# A minibinder for 3-hexulose-6-phosphate synthase

The target is 3-hexulose-6-phosphate synthase from Bacillales.

Target sequence: MILQLALDRLERDQCFDLLEQTNRQIDWIEVGTGVIKEYGMAIVREIRQKYPHHRIVADMKTCDAGEHEAKQAFEAGADVVTVMAFAADATITAMLDVAKQYEKEVMVDLLQVTDHRRVSELKQLGVTLVSLHIGKDMQQEAGLTVSAFDLVKNAGLTVSVAGGINASTLPAVVTQAPDIVIVGSAITGADSPVEESRKLKGMLT

Starting binder sequence: MKRRARSERDLAEADARFPRVVREHYRMIKRFFREQGESEAAFEEAFAEYYAFVKRRHRAERRRIRAR

This is the structural model for those sequences.
């Protein structure tokens, strides 16, 4: 399973300090929406330069202007750009076409999606990679975690999962065999980010 | 010759790692289900689904290594 570090609500120097501590344990680097809003594509370019071998996710949460935002993120060095599942089909399709041209990927964010029909529609558009959100409350119980994954179960998609995941809730998530596990504050707010990232990666491999 | 030897080594490492990770996850998931008060049947069903997914990924990883 892939470990994706989400850099969220952090100052620029905190982002680089955390990456210096954690880069050997994490597989994917996510530049969070708030960090992009604060520092723009400049921070994405800098992370690409410092970490040429990590996959970089630009969490754009695109809702509109998909061609422009996808090009912008990929030109900066992102390997993956995010788009909201509620965006127009034409927006998502435009981003998939750009991603194909750049040999990159689009991750569709399933926040607020509860209907299997939307997942089927996304597949028909050519979507292969999605982000599932599960709340911390749901992660406390195996049955609630299993039911949260029902949205994408047997859909043939590459599944990433987020939602305040930490070492105590990770076993519930592992039962569903996601492709990518997204961790933010459990690492970035830890007393030792290097030790926490090593622990979480060890539980995934 | 050098490329083929590297691919065979990488494949052997992946094949050795896979059963170790599965055994660690088996213990982790079983403990979690026990702590939740879940039945043995519920655990067995969940683990069977988990194993089907990770086995498919392992086969895909083997194909990628061979394609190098």
């Amino acid at each position: 399973m892939i470990l994706q570090l989400a850099l969220d609500r952090l100052e620029r120097d905190q982002c680089f300090d955390l990456l210096e501590q954690t880069n050997r344990q994490i597989d994917w680097i996510e530049v969070g929406t708030g960090v992009i809003k604060e520092y723009g594509m400049a921070i994405v370019r800098e992370i690409r330069q410092k970490y040429p071998h990590h996959r970089i996710v630009a969490d754009m949460k695109t809702c509109d202007a998909g061609e422009h935002e996808a090009k912008q993120a990929f030109e900066a060095g992102a390997d993956v750009v995010t788009v909201m599942a509620f965006a127009a089909d034409a927006t998502i399709t435009a981003m998939l076409d750009v991603a194909k041209q750049y040999e990159k990927e689009v991750m569709v964010d399933l926040l607020q999606v509860t209907d299997h029909r939307r997942v089927s529609e996304l597949k028909q558009l050519g979507v292969t990679l999605v982000s599932l959100h599960i709340g911390k409350d749901m992660q406390q119980e195996a049955g609630l975690t299993v039911s949260a994954f029902d949205l994408v179960k047997n859909a043939g998609l590459t599944v990433s999962v987020a939602g305040g995941i930490n070492a105590s809730t990770l076993p519930a998530v592992v039962t569903q065999a996601p492709d990518i596990v997204i961790v933010g504050s459990a690492i970035t707010g830890a007393d030792s980010p290097v030790e926490e990232s090593r622990k979480l990666k060890g539980m995934l491999t | 010759m050098k490329r083929r030897a590297r691919s065979e080594r990488d494949l052997a490492e992946a094949d050795a790692r896979f059963p170790r990770v599965v055994r660690e996850h088996y213990r982790m998931i079983k403990r979690f289900f026990r702590e939740q008060g879940e039945s043995e049947a519920a655990f067995e069903e969940a683990f069977a689904e988990y194993y089907a997914f990770v086995k498919r990924r392992h086969r895909a990883e083997r194909r990628r290594i061979r394609a190098r």

Every structure and outcome here is computed, so the effects are plausible predictions that no experiment has checked.

## The surface around target Pro171 and Thr175

Problem: Describe the change in predicted affinity when the starting binder receives Phe32Asp.

Solution: Predicted affinity falls steeply. Phe32, on the binder's first helix, rests against target Ala142, Pro171 and Ala172, whereas the mutant has no reliable bound position. A small, charged carboxylate probably cannot cover this nonpolar patch and is costly to bury. The starting binder remains the parent sequence, which changes only when a mutant outranks it.

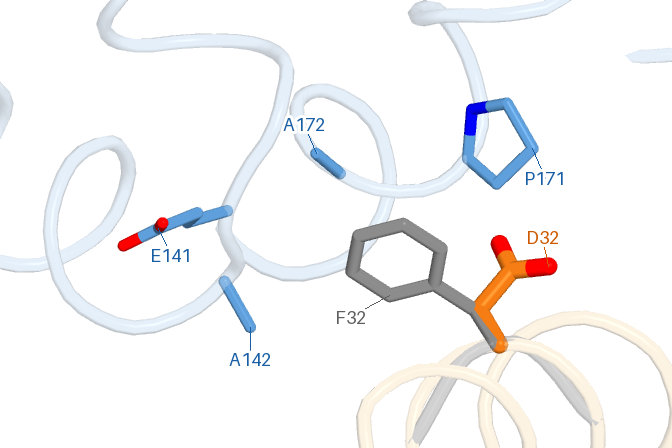
Phe32Asp laid onto the parent's pose, with the old side chain gray, the new one orange, and target Ala142, Pro171 and Ala172 blue. These views use one predicted model apiece and draw its polar contacts as dashes; a bond that most other predictions lack is treated as absent in the text.

Problem: Is Val21Ile/Ile29Ala/Tyr50Ile expected to favour binding or disfavour it?

Solution: It is expected to disfavour it strongly. In the parent, binder Val21 meets target Thr205, Ile29 meets target Thr175, and Tyr50, on the second helix, meets target Ala177. The mutant cannot be placed with confidence. Shrinking positions 29 and 50 may leave gaps, but the replacements cannot be judged separately here.

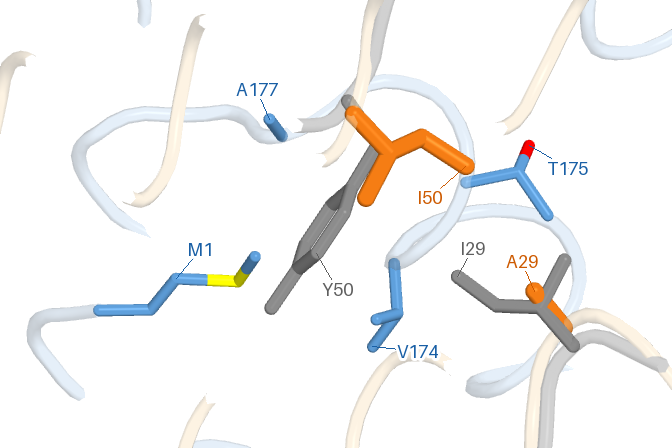
Tyr50Ile and Ile29Ala overlaid near target Val174, Thr175 and Ala177.

Problem: Characterise the modelled binding outcome of Ala46Val.

Solution: Modelled binding is impaired. Ala46, on the binder's second helix, only grazes target Thr175, and with valine the binder's placement becomes uncertain. There may be too little room for a branched side chain, and valine also suits helices less well than alanine.

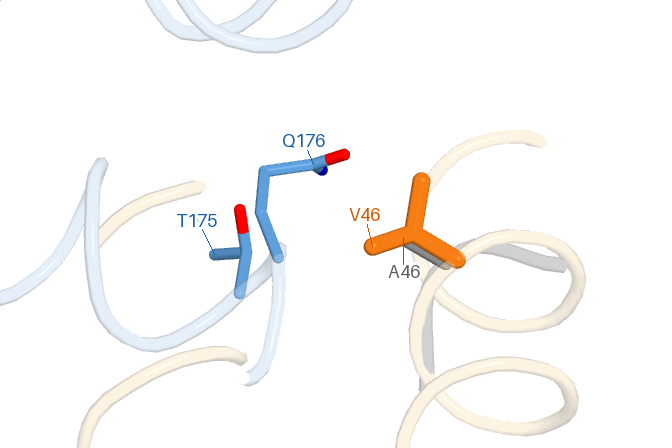
Ala46Val overlaid near target Thr175 and Gln176.

Problem: How does predicted affinity respond to Ile29Ser?

Solution: Predicted affinity drops sharply. Binder Ile29 lies against target Thr175, and this lone replacement leaves no convincing complex. Threonine offers a methyl group as well as a hydroxyl, and isoleucine probably covers that nonpolar surface in a way that small, polar serine cannot.

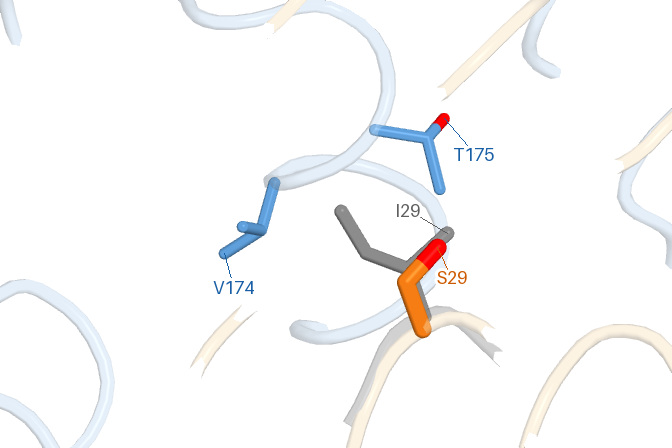
Ile29Ser overlaid near target Val174 and Thr175.

Problem: Does Phe32Tyr/Phe53Met favour or disfavour predicted binding?

Solution: It greatly favours predicted binding, and this mutant becomes the parent sequence. Binder Tyr32 stays on target Pro171 and Ala172, though here it loses Ala142. On the second helix, Met53 keeps the old contact with target Ala177 and adds Gln176, while binder Arg57 now also leans on Ala177. Flexible methionine may follow this surface better than a rigid ring, while tyrosine preserves aromatic cover. Either replacement, or both, could supply the gain.

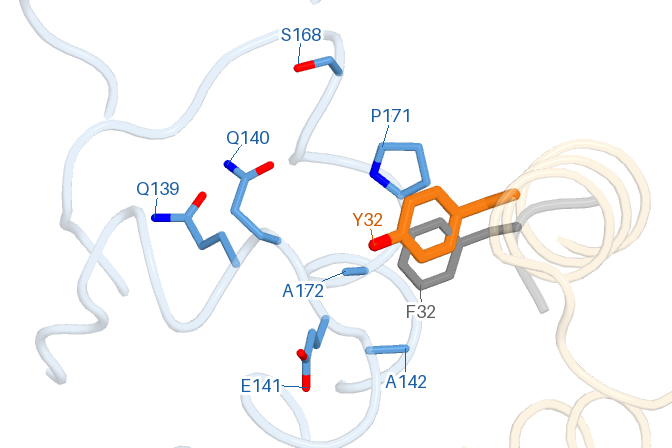
Phe32Tyr beside target Ala142, Ser168, Pro171 and Ala172.

Problem: Characterise the computed binding outcome of Ile29Tyr/Gln36Ser/Met53Leu.

Solution: Computed binding is severely impaired. In the parent, Ile29 covers target Thr175, Met53 spans target Gln176 and Ala177, and first-helix Gln36 just brushes target Gln140. No dependable arrangement emerges for the mutant. Tyrosine may be too bulky at position 29, although the other replacements could contribute.

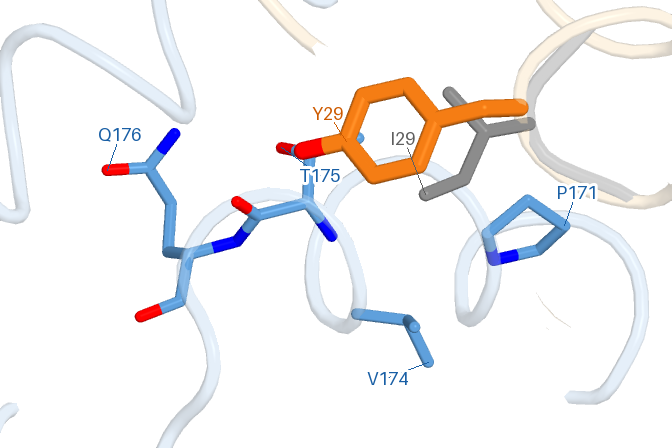
Ile29Tyr overlaid near target Pro171, Val174, Thr175 and Gln176.

Problem: Describe what Ile29Asn/Tyr32Leu/Gln36Tyr does to predicted affinity.

Solution: Predicted affinity falls a long way. The mutant puts a polar amide where isoleucine meets target Thr175, removes the ring over target Pro171 and Ala172, and adds bulk near target Gln140. Its bound position is unresolved, so poorer nonpolar packing is only a likely explanation.

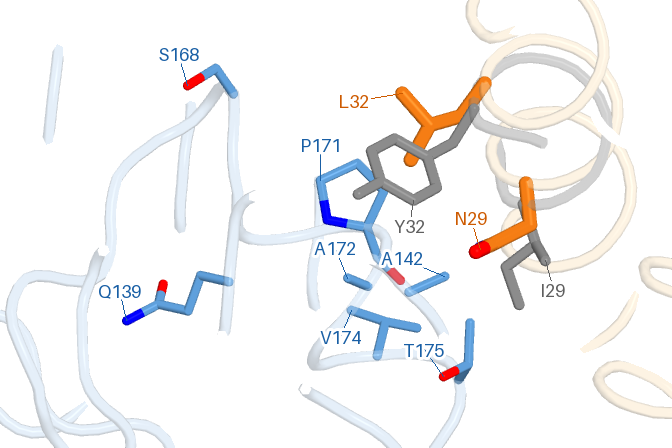
Tyr32Leu and Ile29Asn overlaid near target Pro171, Ala172 and Thr175.

## The first helix and the target's C-terminus

Problem: Should we expect Val21Trp/Ile29Thr to favour binding or disfavour it?

Solution: The prediction heavily disfavours binding. The parent's Val21 touches the target's last residue, Thr205, and its Ile29 touches target Thr175, but the mutant has no trustworthy fit. Threonine keeps isoleucine's branching yet is shorter and more polar, and tryptophan may crowd the chain end. Either could be responsible.

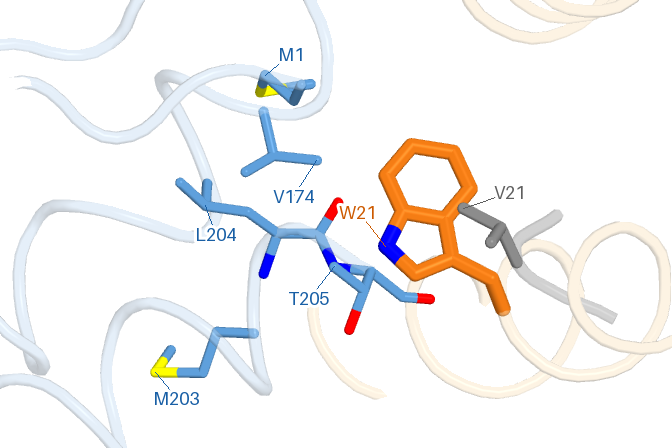
Val21Trp beside target Met1, Met203, Leu204 and Thr205.

Problem: What binding outcome is predicted for His25Asn/Ile29Gln/Glu49Ala?

Solution: Greatly impaired binding is predicted. Binder His25 sits against target Val174 and hydrogen-bonds to the backbone of target Met203, while second-helix Glu49 forms a salt bridge with target Lys153. Alanine cannot make that bridge, asparagine has less reach than histidine, and position 29 again turns polar. Without a credible complex for the mutant, we cannot tell which matters most.

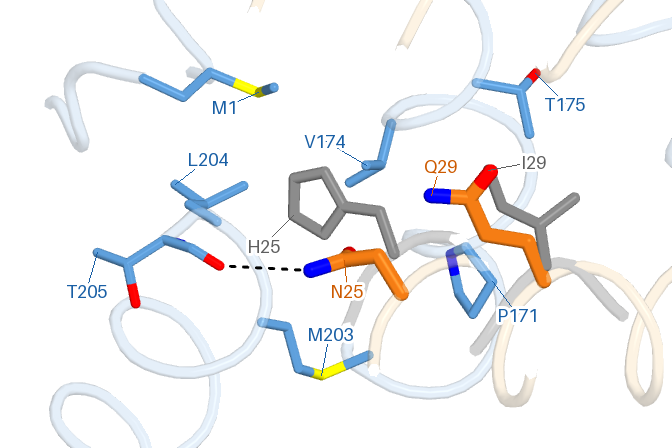
His25Asn and Ile29Gln beside target Val174, Thr175 and Met203.

## The salt bridges and the aromatic patch

Problem: Describe the change in predicted affinity resulting from Glu49Arg/Arg57Gly.

Solution: Predicted affinity plunges. Arg57, on the binder's second helix, pairs with target Asp179 and hydrogen-bonds to the backbone of target Ala177 and Pro178. Glycine has no side chain to do this and may loosen the helix, while Arg49 would bring a like charge toward target Lys153. Both could explain why the mutant finds no settled position.

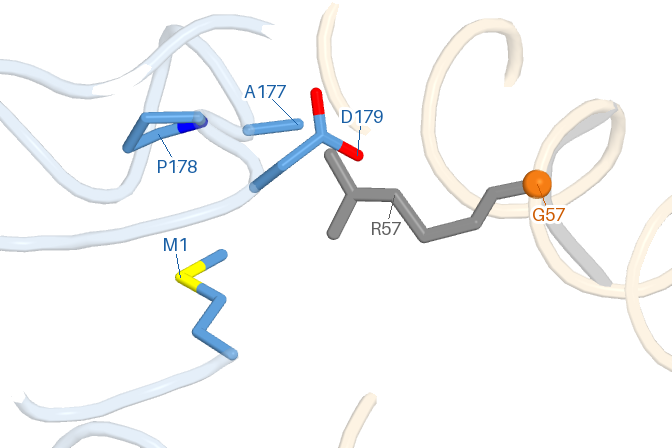
Arg57Gly overlaid near target Ala177, Pro178 and Asp179.

Problem: Does Tyr32Asn/Phe33Ile/Gln36Met favour or disfavour modelled binding?

Solution: It strongly disfavours modelled binding. The parent's Phe33 and Gln36 only skim target Thr175 and Gln140, respectively, whereas its Tyr32 covers target Pro171 and Ala172. The mutant's own contacts are uncertain. Losing the ring at position 32 is the natural suspect, given Phe32Asp, but is not tested alone here.

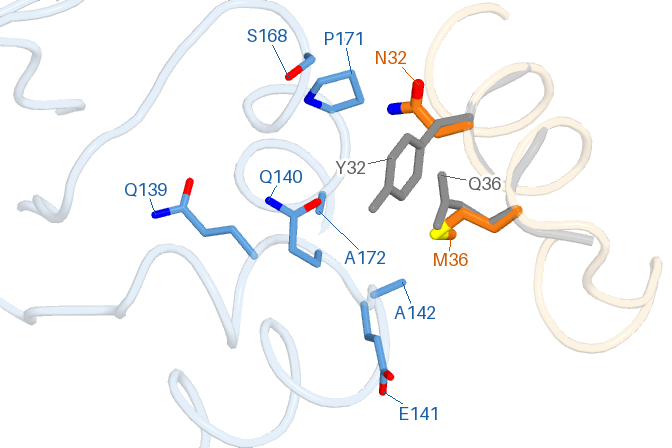
Tyr32Asn and Gln36Met overlaid near target Gln140, Pro171 and Ala172.

Problem: Characterise the predicted binding outcome of Arg57Lys.

Solution: Predicted binding improves, and Lys57 enters the parent sequence. Lysine keeps the salt bridge to target Asp179 and the packing against target Ala177, while giving up arginine's backbone hydrogen bonds and its packing against Asp179. Those hydrogen bonds therefore seem dispensable. The contacts alone do not explain the gain, though a slimmer cation may fit this loop more easily.

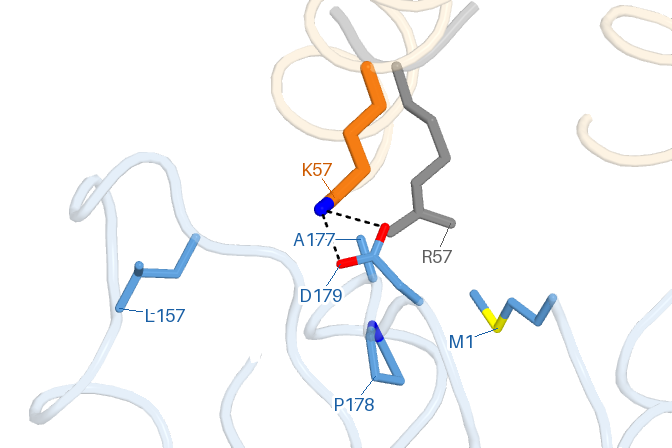
Arg57Lys beside target Ala177, Pro178 and Asp179.

## The target's chain ends and its Asp179 loop

Problem: What happens to predicted affinity with Lys2Ser/Ser7Arg/Glu24Arg?

Solution: Predicted affinity rises, and all three replacements join the parent sequence. Glu24, on the binder's first helix, has no lasting target contact, but Arg24 lies against target Thr205 and hydrogen-bonds to its backbone. A long, positive side chain plausibly suits the target's C-terminus better than an acid. Binder positions 2, in a loop, and 7, in the first helix, make no persistent contact before or after, though indirect contributions remain possible.

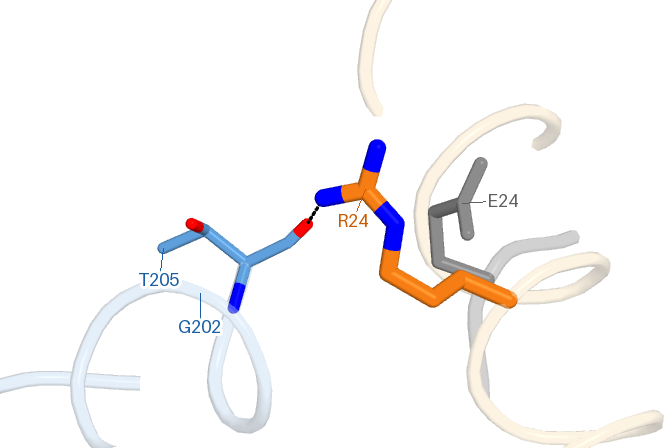
Glu24Arg beside target Gly202 and Thr205.

Problem: Is Lys57Ala predicted to favour binding or disfavour it?

Solution: It is predicted to disfavour it greatly, so lysine stays. Alanine loses both the bridge to target Asp179 and the contact with target Ala177. The binder also shifts, parting its His25 from target Met1 and breaking the hydrogen bond from its Arg56 to target Asn154. A long cation at position 57 appears to hold the wider interface in register.

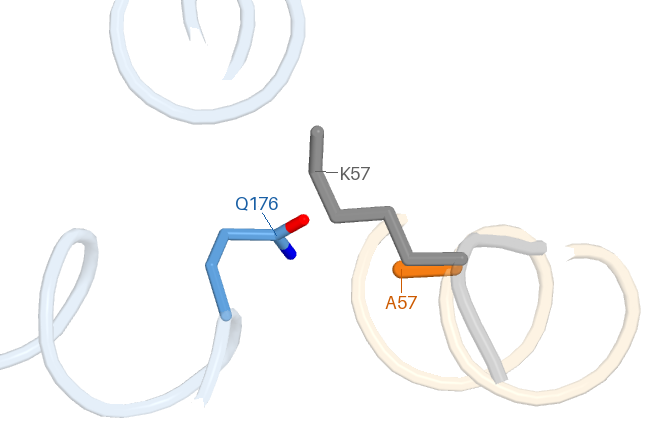
Lys57Ala near target Gln176, with the parent laid onto the mutant's pose.

Problem: Characterise the expected binding outcome of His25Gln/Tyr32Phe.

Solution: Impaired binding is expected, and the parent sequence stands. Binder Gln25 keeps the hydrogen bond to target Met203 but loses histidine's packing against target Met1 and Val174. Binder Arg56 also loses its bond to target Asn154. Phe32 touches target Ala142, Pro171 and Ala172, just as Tyr32 does in this parent. That points toward position 25, although the missing tyrosine hydroxyl may also matter.

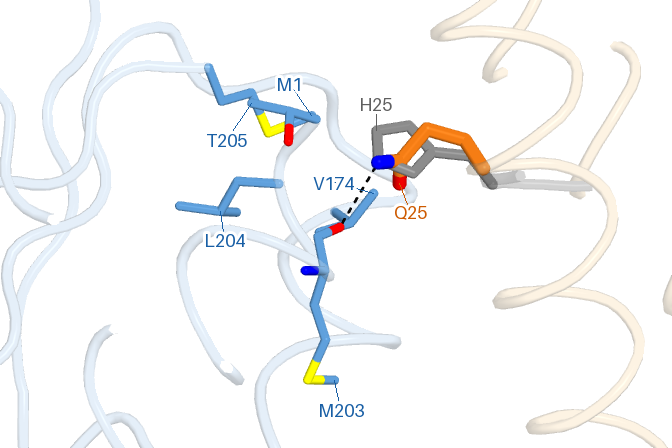
His25Gln beside target Met1, Val174 and Met203.

## The whole interface

The best design carries Lys2Ser/Ser7Arg/Glu24Arg/Phe32Tyr/Phe53Met/Arg57Lys. Its interface is modelled with confidence, and its predicted binding is far better than that of the starting binder.

Final sequence: MSRRARRERDLAEADARFPRVVRRHYRMIKRYFREQGESEAAFEEAFAEYYAMVKRKHRAERRRIRAR

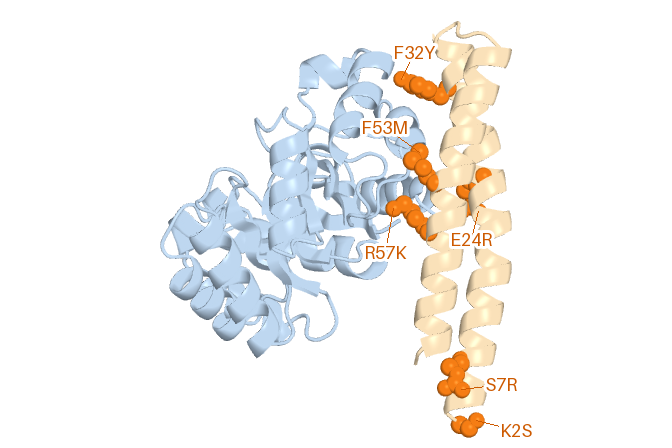
The final complex, with the target pale blue, the binder pale orange, and side chains that differ from the start as orange spheres.

What does this target want from a binder? The predictions favour a largely nonpolar first-helix face, with an aromatic ring at position 32 over target Ala142, Pro171 and Ala172, and isoleucine at 29 against target Thr175. Nearby, histidine at 25 combines packing with a backbone hydrogen bond. Binder Met28, never varied, covers target Pro171, Val174 and Met203.

On the second helix, they favour a long positive side chain at 57 facing target Asp179, with lysine ahead of arginine, and alanine over valine at 46. Support is less direct for binder residues changed only in combination: Met53 on target Gln176 and Ala177, Tyr50 now on target Val174 and Thr175, Glu49 opposite target Lys153, and the first helix's Val21 and Arg24 at target Thr205.

The predictions argue against small or polar side chains at 29, giving up the ring at 32, and stripping position 57 of its reach and charge.